Mutations in a minibinder designed against a ribonuclease P protein

The target was the ribonuclease P protein component from Thermicanus.

Target sequence: MRIHRLKKSKDFSLTLKRGRSIADSSLVIYYKKNEESIPFRVGFSVGKKVGKAVERNYYKRILREMMRKYSLRIKNGYDLVIIARVGVREKGYQEIENSLLKLLKKASLLKGDFMV

Starting binder, 93 residues: DDEEYSEEEEDYLIDLYDLKATLKEIYRNSPRLRRIAAEVMKLVEKAMEAIENGASEEEIKRLLREVYELLKKYAAEDPEFGRLVKEFIILLQ

The two are predicted to dock like this:
Amino acid sequence: MRIHRLKKSKDFSLTLKRGRSIADSSLVIYYKKNEESIPFRVGFSVGKKVGKAVERNYYKRILREMMRKYSLRIKNGYDLVIIARVGVREKGYQEIENSLLKLLKKASLLKGDFMV
Amino acid sequence: DDEEYSEEEEDYLIDLYDLKATLKEIYRNSPRLRRIAAEVMKLVEKAMEAIENGASEEEIKRLLREVYELLKKYAAEDPEFGRLVKEFIILLQ
């Protein structure tokens, strides 16, 4: 299943400027309601301190795969930007995935219990 | 070859959004540090606007230096704040 990318654009910038944020040691999620985003749109960024281009591309890829994996559980009508922080370097795949899910839940971005 | 330096190449802007998120968490979770977090956040937002509006490199560097100095000031005054923003002090020095 394909996710809708929020590429660097006016809406990407608005999500960062006007959106709410939630974070832990691994990730920051900026999110903003946008009724036209059906399905939701998501962009990914990785801080420069996380590593070289190859490492940063790895983190973007795994975050994209995770968002695709959980896409049916995520509320529509939102634009999201996910930033990987330097803390991801100390984490394995499962820990990063758990962090992502916890933050999505705290931000009330997960649908009820699930899609039926 | 259509390599835009796009989404990943604006490193200060992304790092400033990381810092802004950190300051919001401090504001939310630490009543004692709330005023400090709000003060630093205003300066961070000023630097972000300068970048987004295409200010000169010299003006952007000046604003980032101001952010750095304010972070250092409050980190010296309050060790908890210092621990929470340590990575950004290192980044901006």

Nothing here was measured: all structures and effects on binding are computed predictions.

Trial 1. D18E lengthened an acidic residue in the binder's first helix that packed against target R85 and formed a salt bridge with it. Scoring the mutation suggested much poorer binding than for the starting design, which remained the incumbent. The variant had no reliable placement on the target. Since the charge was preserved, the extra methylene group was probably hard to accommodate.

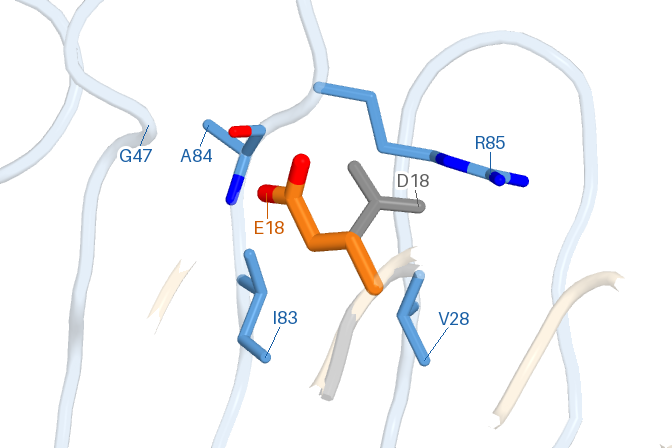
D18E overlaid on the incumbent's pose near target V28, I83 and R85, with the old side chain gray, the new one orange and target residues blue. Only one of the repeated predictions is pictured each time, with dashes for its possible hydrogen bonds; the discussion ignores those that don't recur across predictions.

Trial 2. K20F put an aromatic ring in place of a first-helix lysine that only grazed target K17 and Y30. With K20F, the binder likely ranked far below the incumbent. Its binding mode was uncertain, and the lysine's slight contacts did not explain so large a loss.

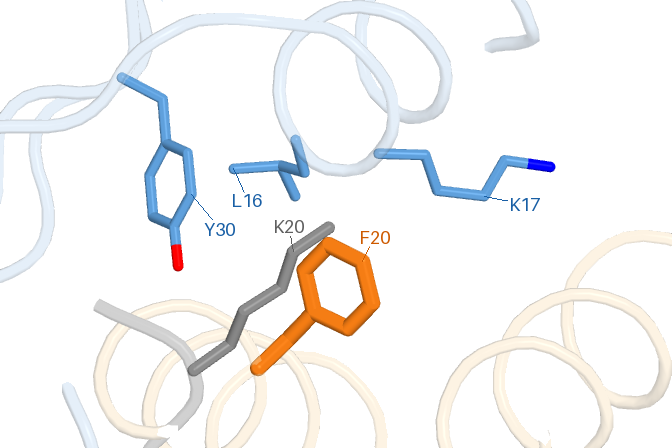
K20F with target L16, K17 and Y30.

Trial 3. Y17K replaced a first-helix tyrosine that packed against target L16, K17 and Y30, and whose backbone hydrogen-bonded to Y30. Once K17 was introduced into the binder, it became a much weaker predicted binder, with no dependable pose. Lysine probably could not reproduce the ring's packing, and it brought positive charge toward a target lysine.

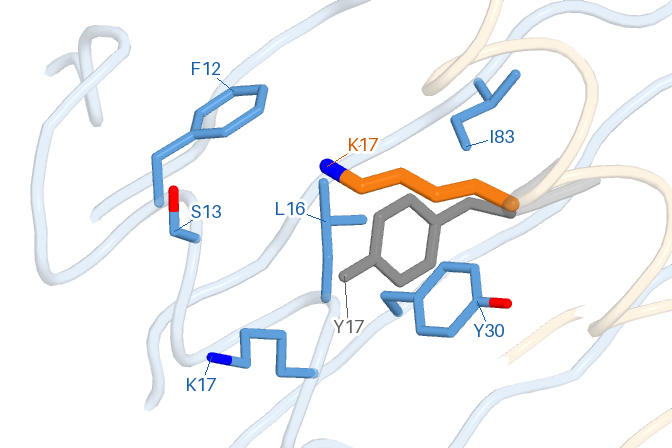
Y17K overlaid on the incumbent's pose near target L16, K17 and Y30.

Trial 4. Y17D placed a short acid at the same site against target L16, K17 and Y30. Scoring it suggested far poorer binding, and no convincing complex emerged. Any attraction to target K17 apparently could not make up for the lost ring.

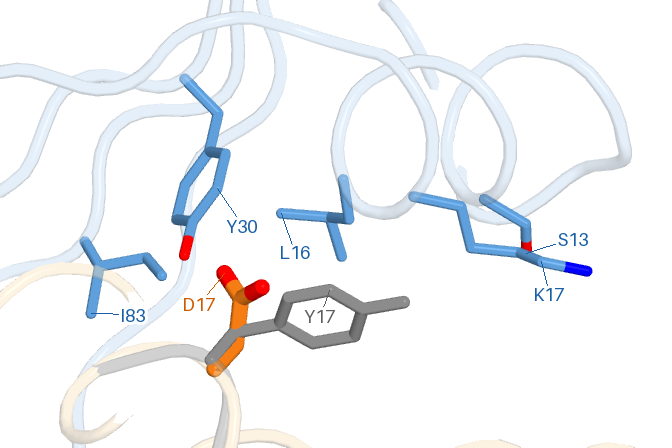
Y17D overlaid on the incumbent's pose beside target L16, K17 and Y30.

Trial 5. Y17W offered a larger aromatic group to the target L16, K17 and Y30 patch. With tryptophan, the binder likely ranked far below the incumbent. Its position was unresolved, suggesting that the site depended on the size and shape of tyrosine as well as its aromatic character.

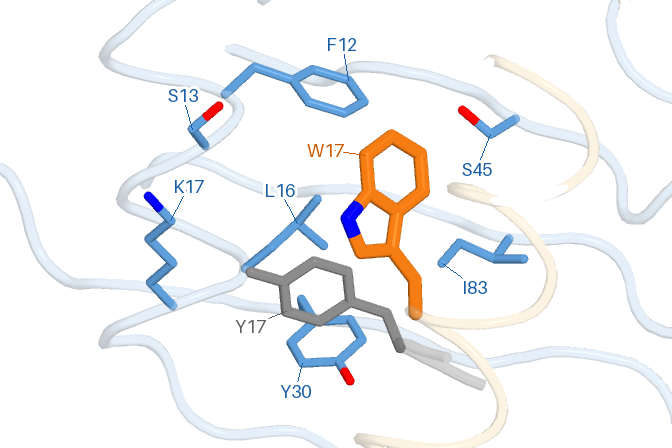
Y17W among target F12, L16, K17 and Y30.

Trial 6. I14M exchanged a branched first-helix residue, packed against target strand residues S45 and I83, for a longer, flexible one. Once I14M was introduced, the design became a tighter predicted binder and took over as the incumbent. The pose shifted, and M14 reached target L16 while keeping both earlier partners. The unbranched chain probably fitted this largely nonpolar surface more fully.

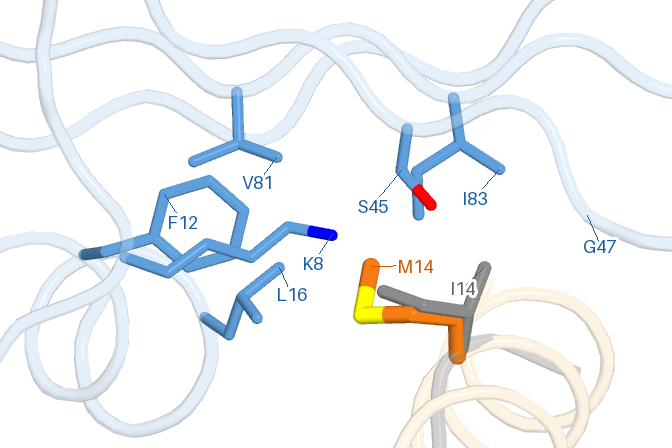
I14M with target F12, L16, S45 and I83.

Trial 7. L91W enlarged a residue in the binder's fourth helix that rested on target K49. Scoring L91W suggested poorer binding than for the I14M incumbent. W91 still lay against K49, but the pose moved. Binder Y5 gained contact with target K8, and binder D15 with target G47 and the K48 backbone, while binder Y17 lost its packing on target K17. The bulky ring may have pushed the binder into a less favorable arrangement.

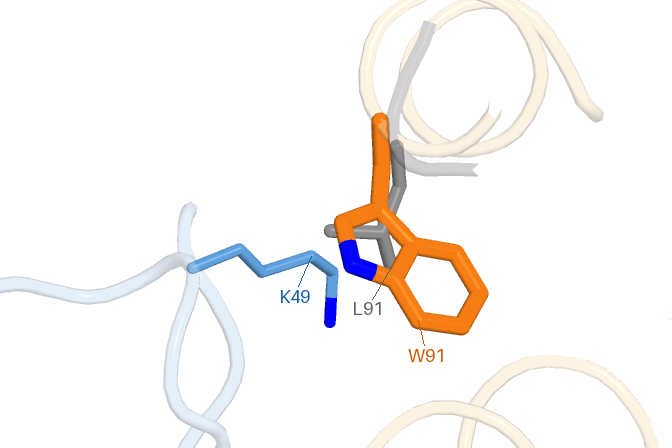
L91W beside target K49.

Trial 8. D11S removed the charge of a first-helix aspartate that packed against target K48 and formed a salt bridge with it. With D11S, the binder likely ranked below the incumbent. Serine kept the packing but lost the bridge, and binder D15 and D18 lost theirs to target K49. The backbone of binder L91 gained a hydrogen bond to K49, which apparently did not offset the weakened charge pairing with these lysines.

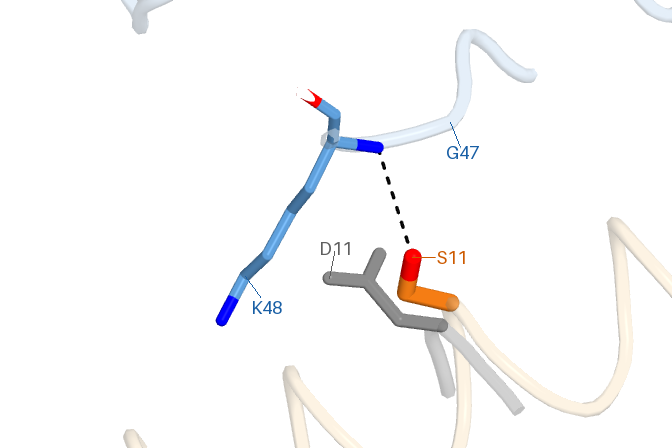
D11S with target G47 and K48.

Trial 9. Y17R substituted a long, basic side chain for the tyrosine lying against target L16, K17 and Y30. Once arginine was introduced, the design became a far weaker predicted binder that could not be placed with confidence. The flat guanidinium group was probably too polar to stand in for the ring.

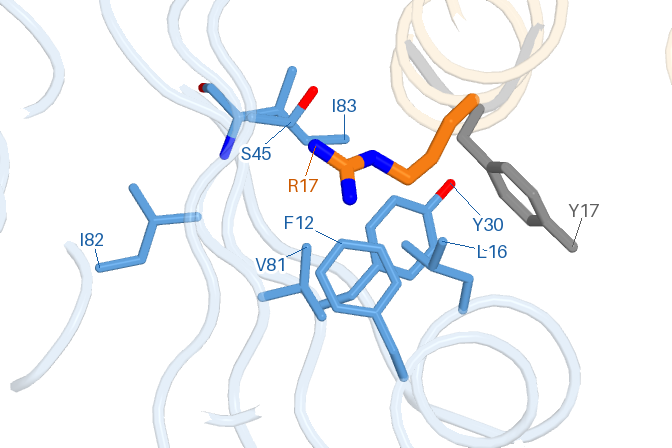
Y17R overlaid on the incumbent's pose near target F12, L16, Y30 and I83.

Trial 10. A21M extended a first-helix alanine that sat against target strand residues V28 and Y30, with its backbone hydrogen-bonded to Y30. Scoring A21M suggested much poorer binding. No reliable pose was found, probably because the helix lay too close to the strand to admit a long side chain.

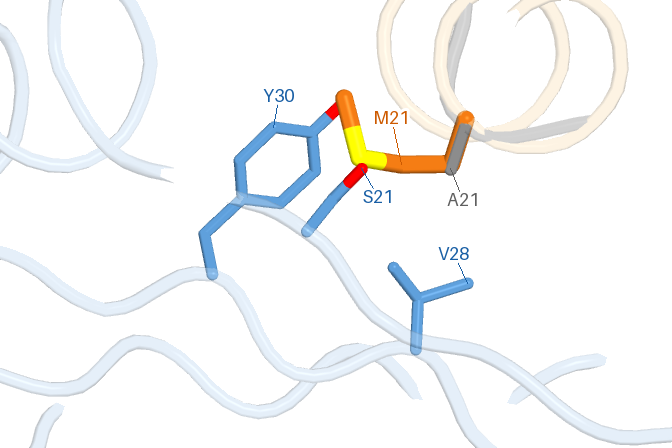
A21M overlaid on the incumbent's pose near target S21, V28 and Y30.

Trial 11. A21S added only a hydroxyl group to the alanine facing target V28 and Y30. With A21S, the binder likely ranked far below the incumbent, and its docking was uncertain. Even a small polar addition seemed unwelcome in this close, nonpolar contact, although serine's lower helix propensity may also have contributed.

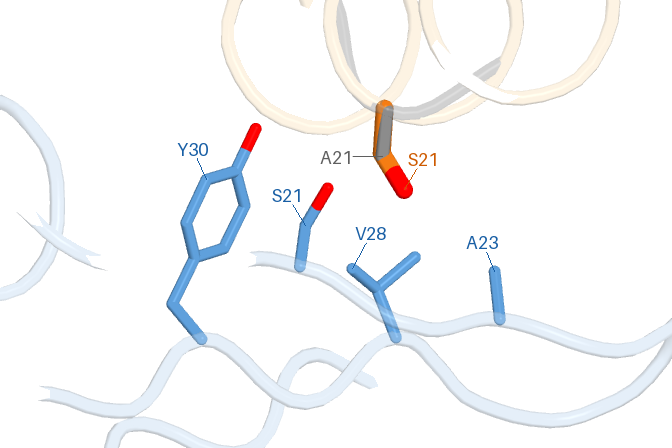
A21S overlaid on the incumbent's pose beside target A23, V28 and Y30.

Trial 12. K24Y replaced a first-helix lysine that lightly brushed target G19, S21 and Y30. Once K24Y was introduced, the design became a much weaker predicted binder. The tyrosine made only a glancing contact with target S21, so the ring added no real packing. These small changes did not account for the size of the drop.

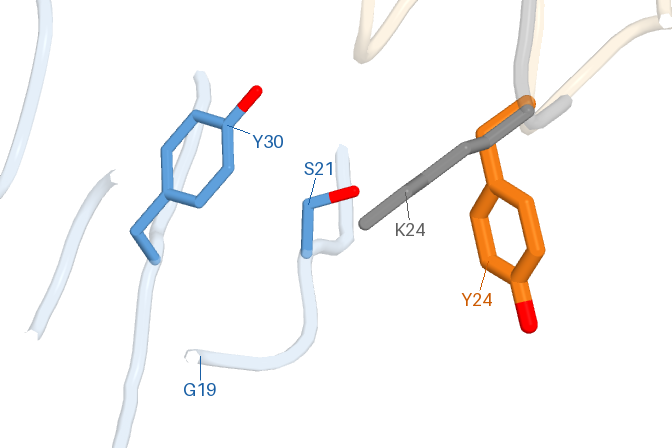
K24Y with target G19, S21 and Y30.

Trial 13. A21Y put a large ring where alanine met target V28 and Y30. Scoring the mutation suggested far poorer binding, without a credible pose. Together with the methionine and serine variants, this implied room for little more than a methyl group.

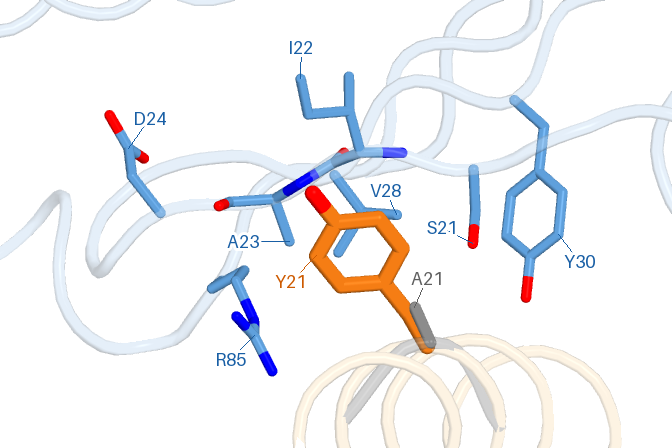
A21Y overlaid on the incumbent's pose near target A23, V28, Y30 and R85.

Trial 14. D18W replaced the aspartate that, in the incumbent, formed salt bridges with target K49 and R85 and packed against R85. With D18W, the binder likely ranked far below the incumbent. No settled binding mode was obtained. Tryptophan removed the charge, but the similar result with glutamate pointed to crowding as the shared cause.

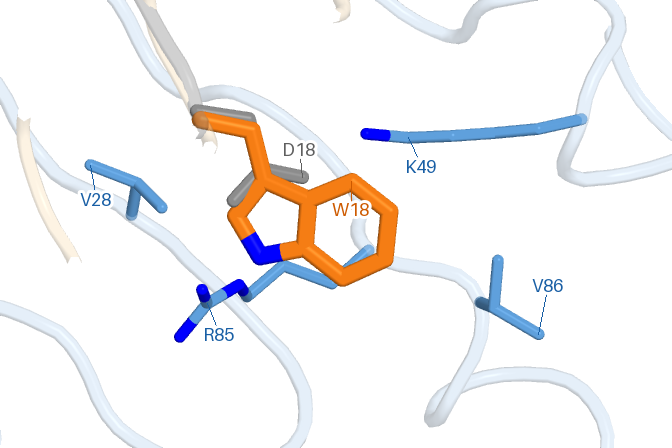
D18W overlaid on the incumbent's pose near target V28, K49 and R85.

Trial 15. E52K reversed the charge of a second-helix glutamate that lay against target K17 and formed a salt bridge with it. Once E52K was introduced, the design became a far weaker predicted binder with an ill-defined pose. Repulsion between the two lysines was a plausible cause.

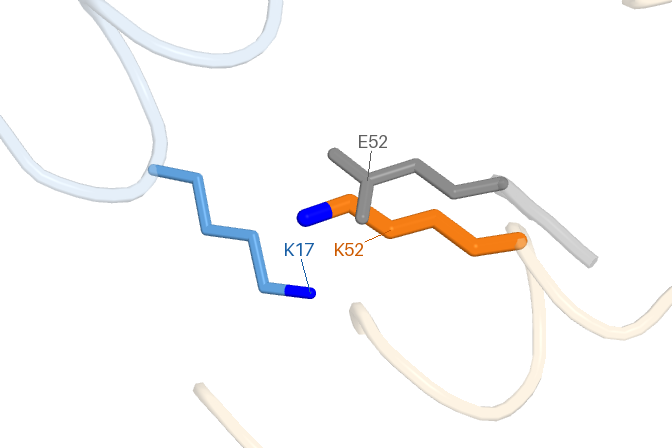
E52K beside target K17.

Trial 16. Y17N placed a small, neutral amide where tyrosine packed against target L16, K17 and Y30. Scoring Y17N suggested much poorer binding, again without a trustworthy complex. Because asparagine is uncharged, loss of the tyrosine's particular fit best explained the results across this position.

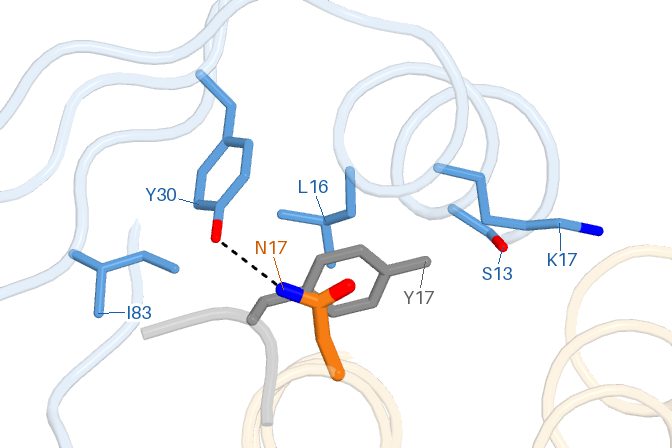
Y17N with target L16, K17 and Y30.

Trial 17. D18A cut back to a methyl group the aspartate that paired with target K49 and R85. With D18A, the binder likely ranked above the incumbent, and the mutation was carried forward alongside I14M. A18 made only faint contact with target V28 and I83. Binder E87 now packed against target R85 and formed a salt bridge with it, and binder E25 settled on target A23. Two other bridges disappeared, from binder D15 to target K49 and from binder E52 to target K17. Small size apparently mattered more than charge at position 18, perhaps because it freed R85 to pair with the fourth helix.

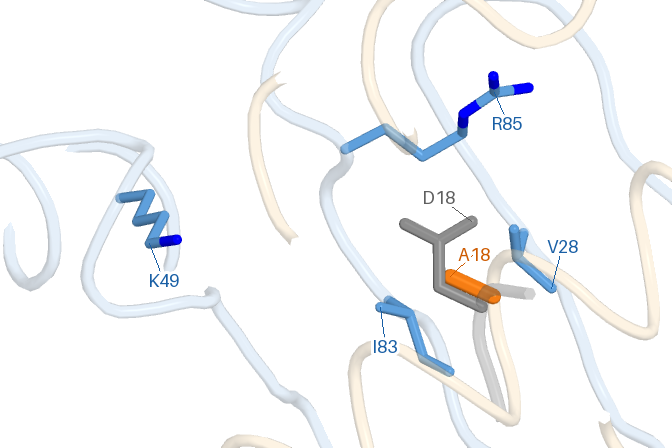
D18A with target V28, K49, I83 and R85.

Trial 18. E52Y and E87D were made together. Binder E52 had packed against target K17, while binder E87 had packed and formed a salt bridge with target R85 and hydrogen-bonded to the target V86 backbone. Once both were introduced, the design became a tighter predicted binder and the new incumbent. Y52 had no persistent target contact. D87 kept the R85 bridge, packed against V86 and hydrogen-bonded to the target G87 backbone. Target R85 also gained packing from binder T22 and a hydrogen bond from the binder L84 backbone, and binder K86 paired with target E90. The shorter acid may have drawn the fourth helix closer, but neither mutation was tested alone, so the gain could not be assigned.

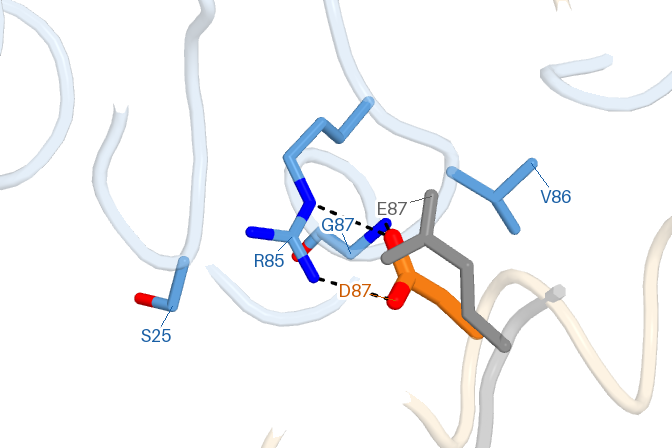
E87D with target S25, R85, V86 and G87.

Trial 19. E25I replaced a first-helix glutamate that packed against target strand residues I22 and A23 and hydrogen-bonded to the A23 backbone. Scoring E25I suggested much poorer binding. Isoleucine only skimmed those residues and could not form the hydrogen bond. Binder M14 gained packing on target S45, but binder K86 lost its bridge to target E90, and binder D87 lost its contacts with target V86 and G87. The glutamate probably anchored the strand edge in a way that also steadied the fourth helix.

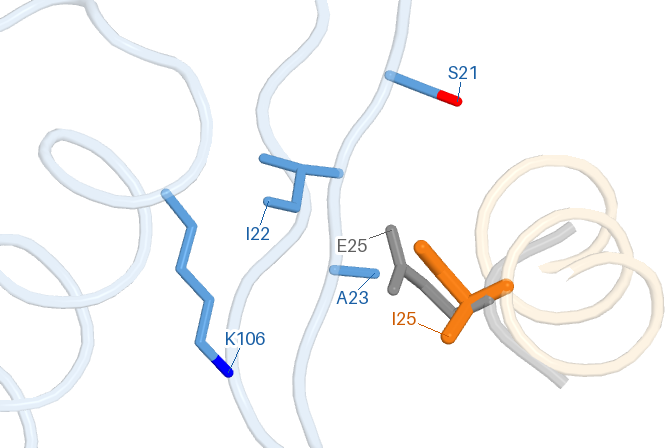
E25I with target S21, I22, A23 and K106.

The best design overall came from trial 18 and carried I14M, D18A, E52Y and E87D. It was predicted to bind far better than the starting design, and its interface was modelled with confidence.

Final binder: DDEEYSEEEEDYLMDLYALKATLKEIYRNSPRLRRIAAEVMKLVEKAMEAIYNGASEEEIKRLLREVYELLKKYAAEDPEFGRLVKDFIILLQ

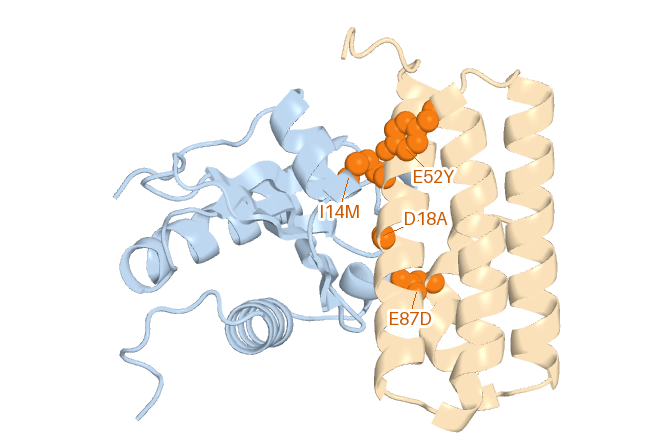
The final complex, with the target pale blue, the binder pale orange and side chains that differ from the start shown as orange spheres.

The predictions favored a closely fitted first helix, with a flexible nonpolar methionine at binder position 14 against target F12, L16 and I83, and tyrosine at 17 against target L16 and Y30. They favored alanine at both 18 and 21, where every larger residue tested fared badly. Acidic side chains suited the surrounding sites: binder D11 paired with target K48, and binder E25 hydrogen-bonded to the target A23 backbone. Binder E7 and E10 also paired with target K48 and K8, respectively, although neither was varied.

In the fourth helix, the favored design had an acid at 87 engaging target R85 and the adjoining backbone, K86 paired with target E90, and leucine rather than tryptophan at 91 against target K49 and V86. The predictions argued against replacing binder Y17, enlarging positions 18 or 21, putting aromatic rings at 20 or 24, removing the acids at 11 or 25, and placing a positive charge at 52 opposite target K17.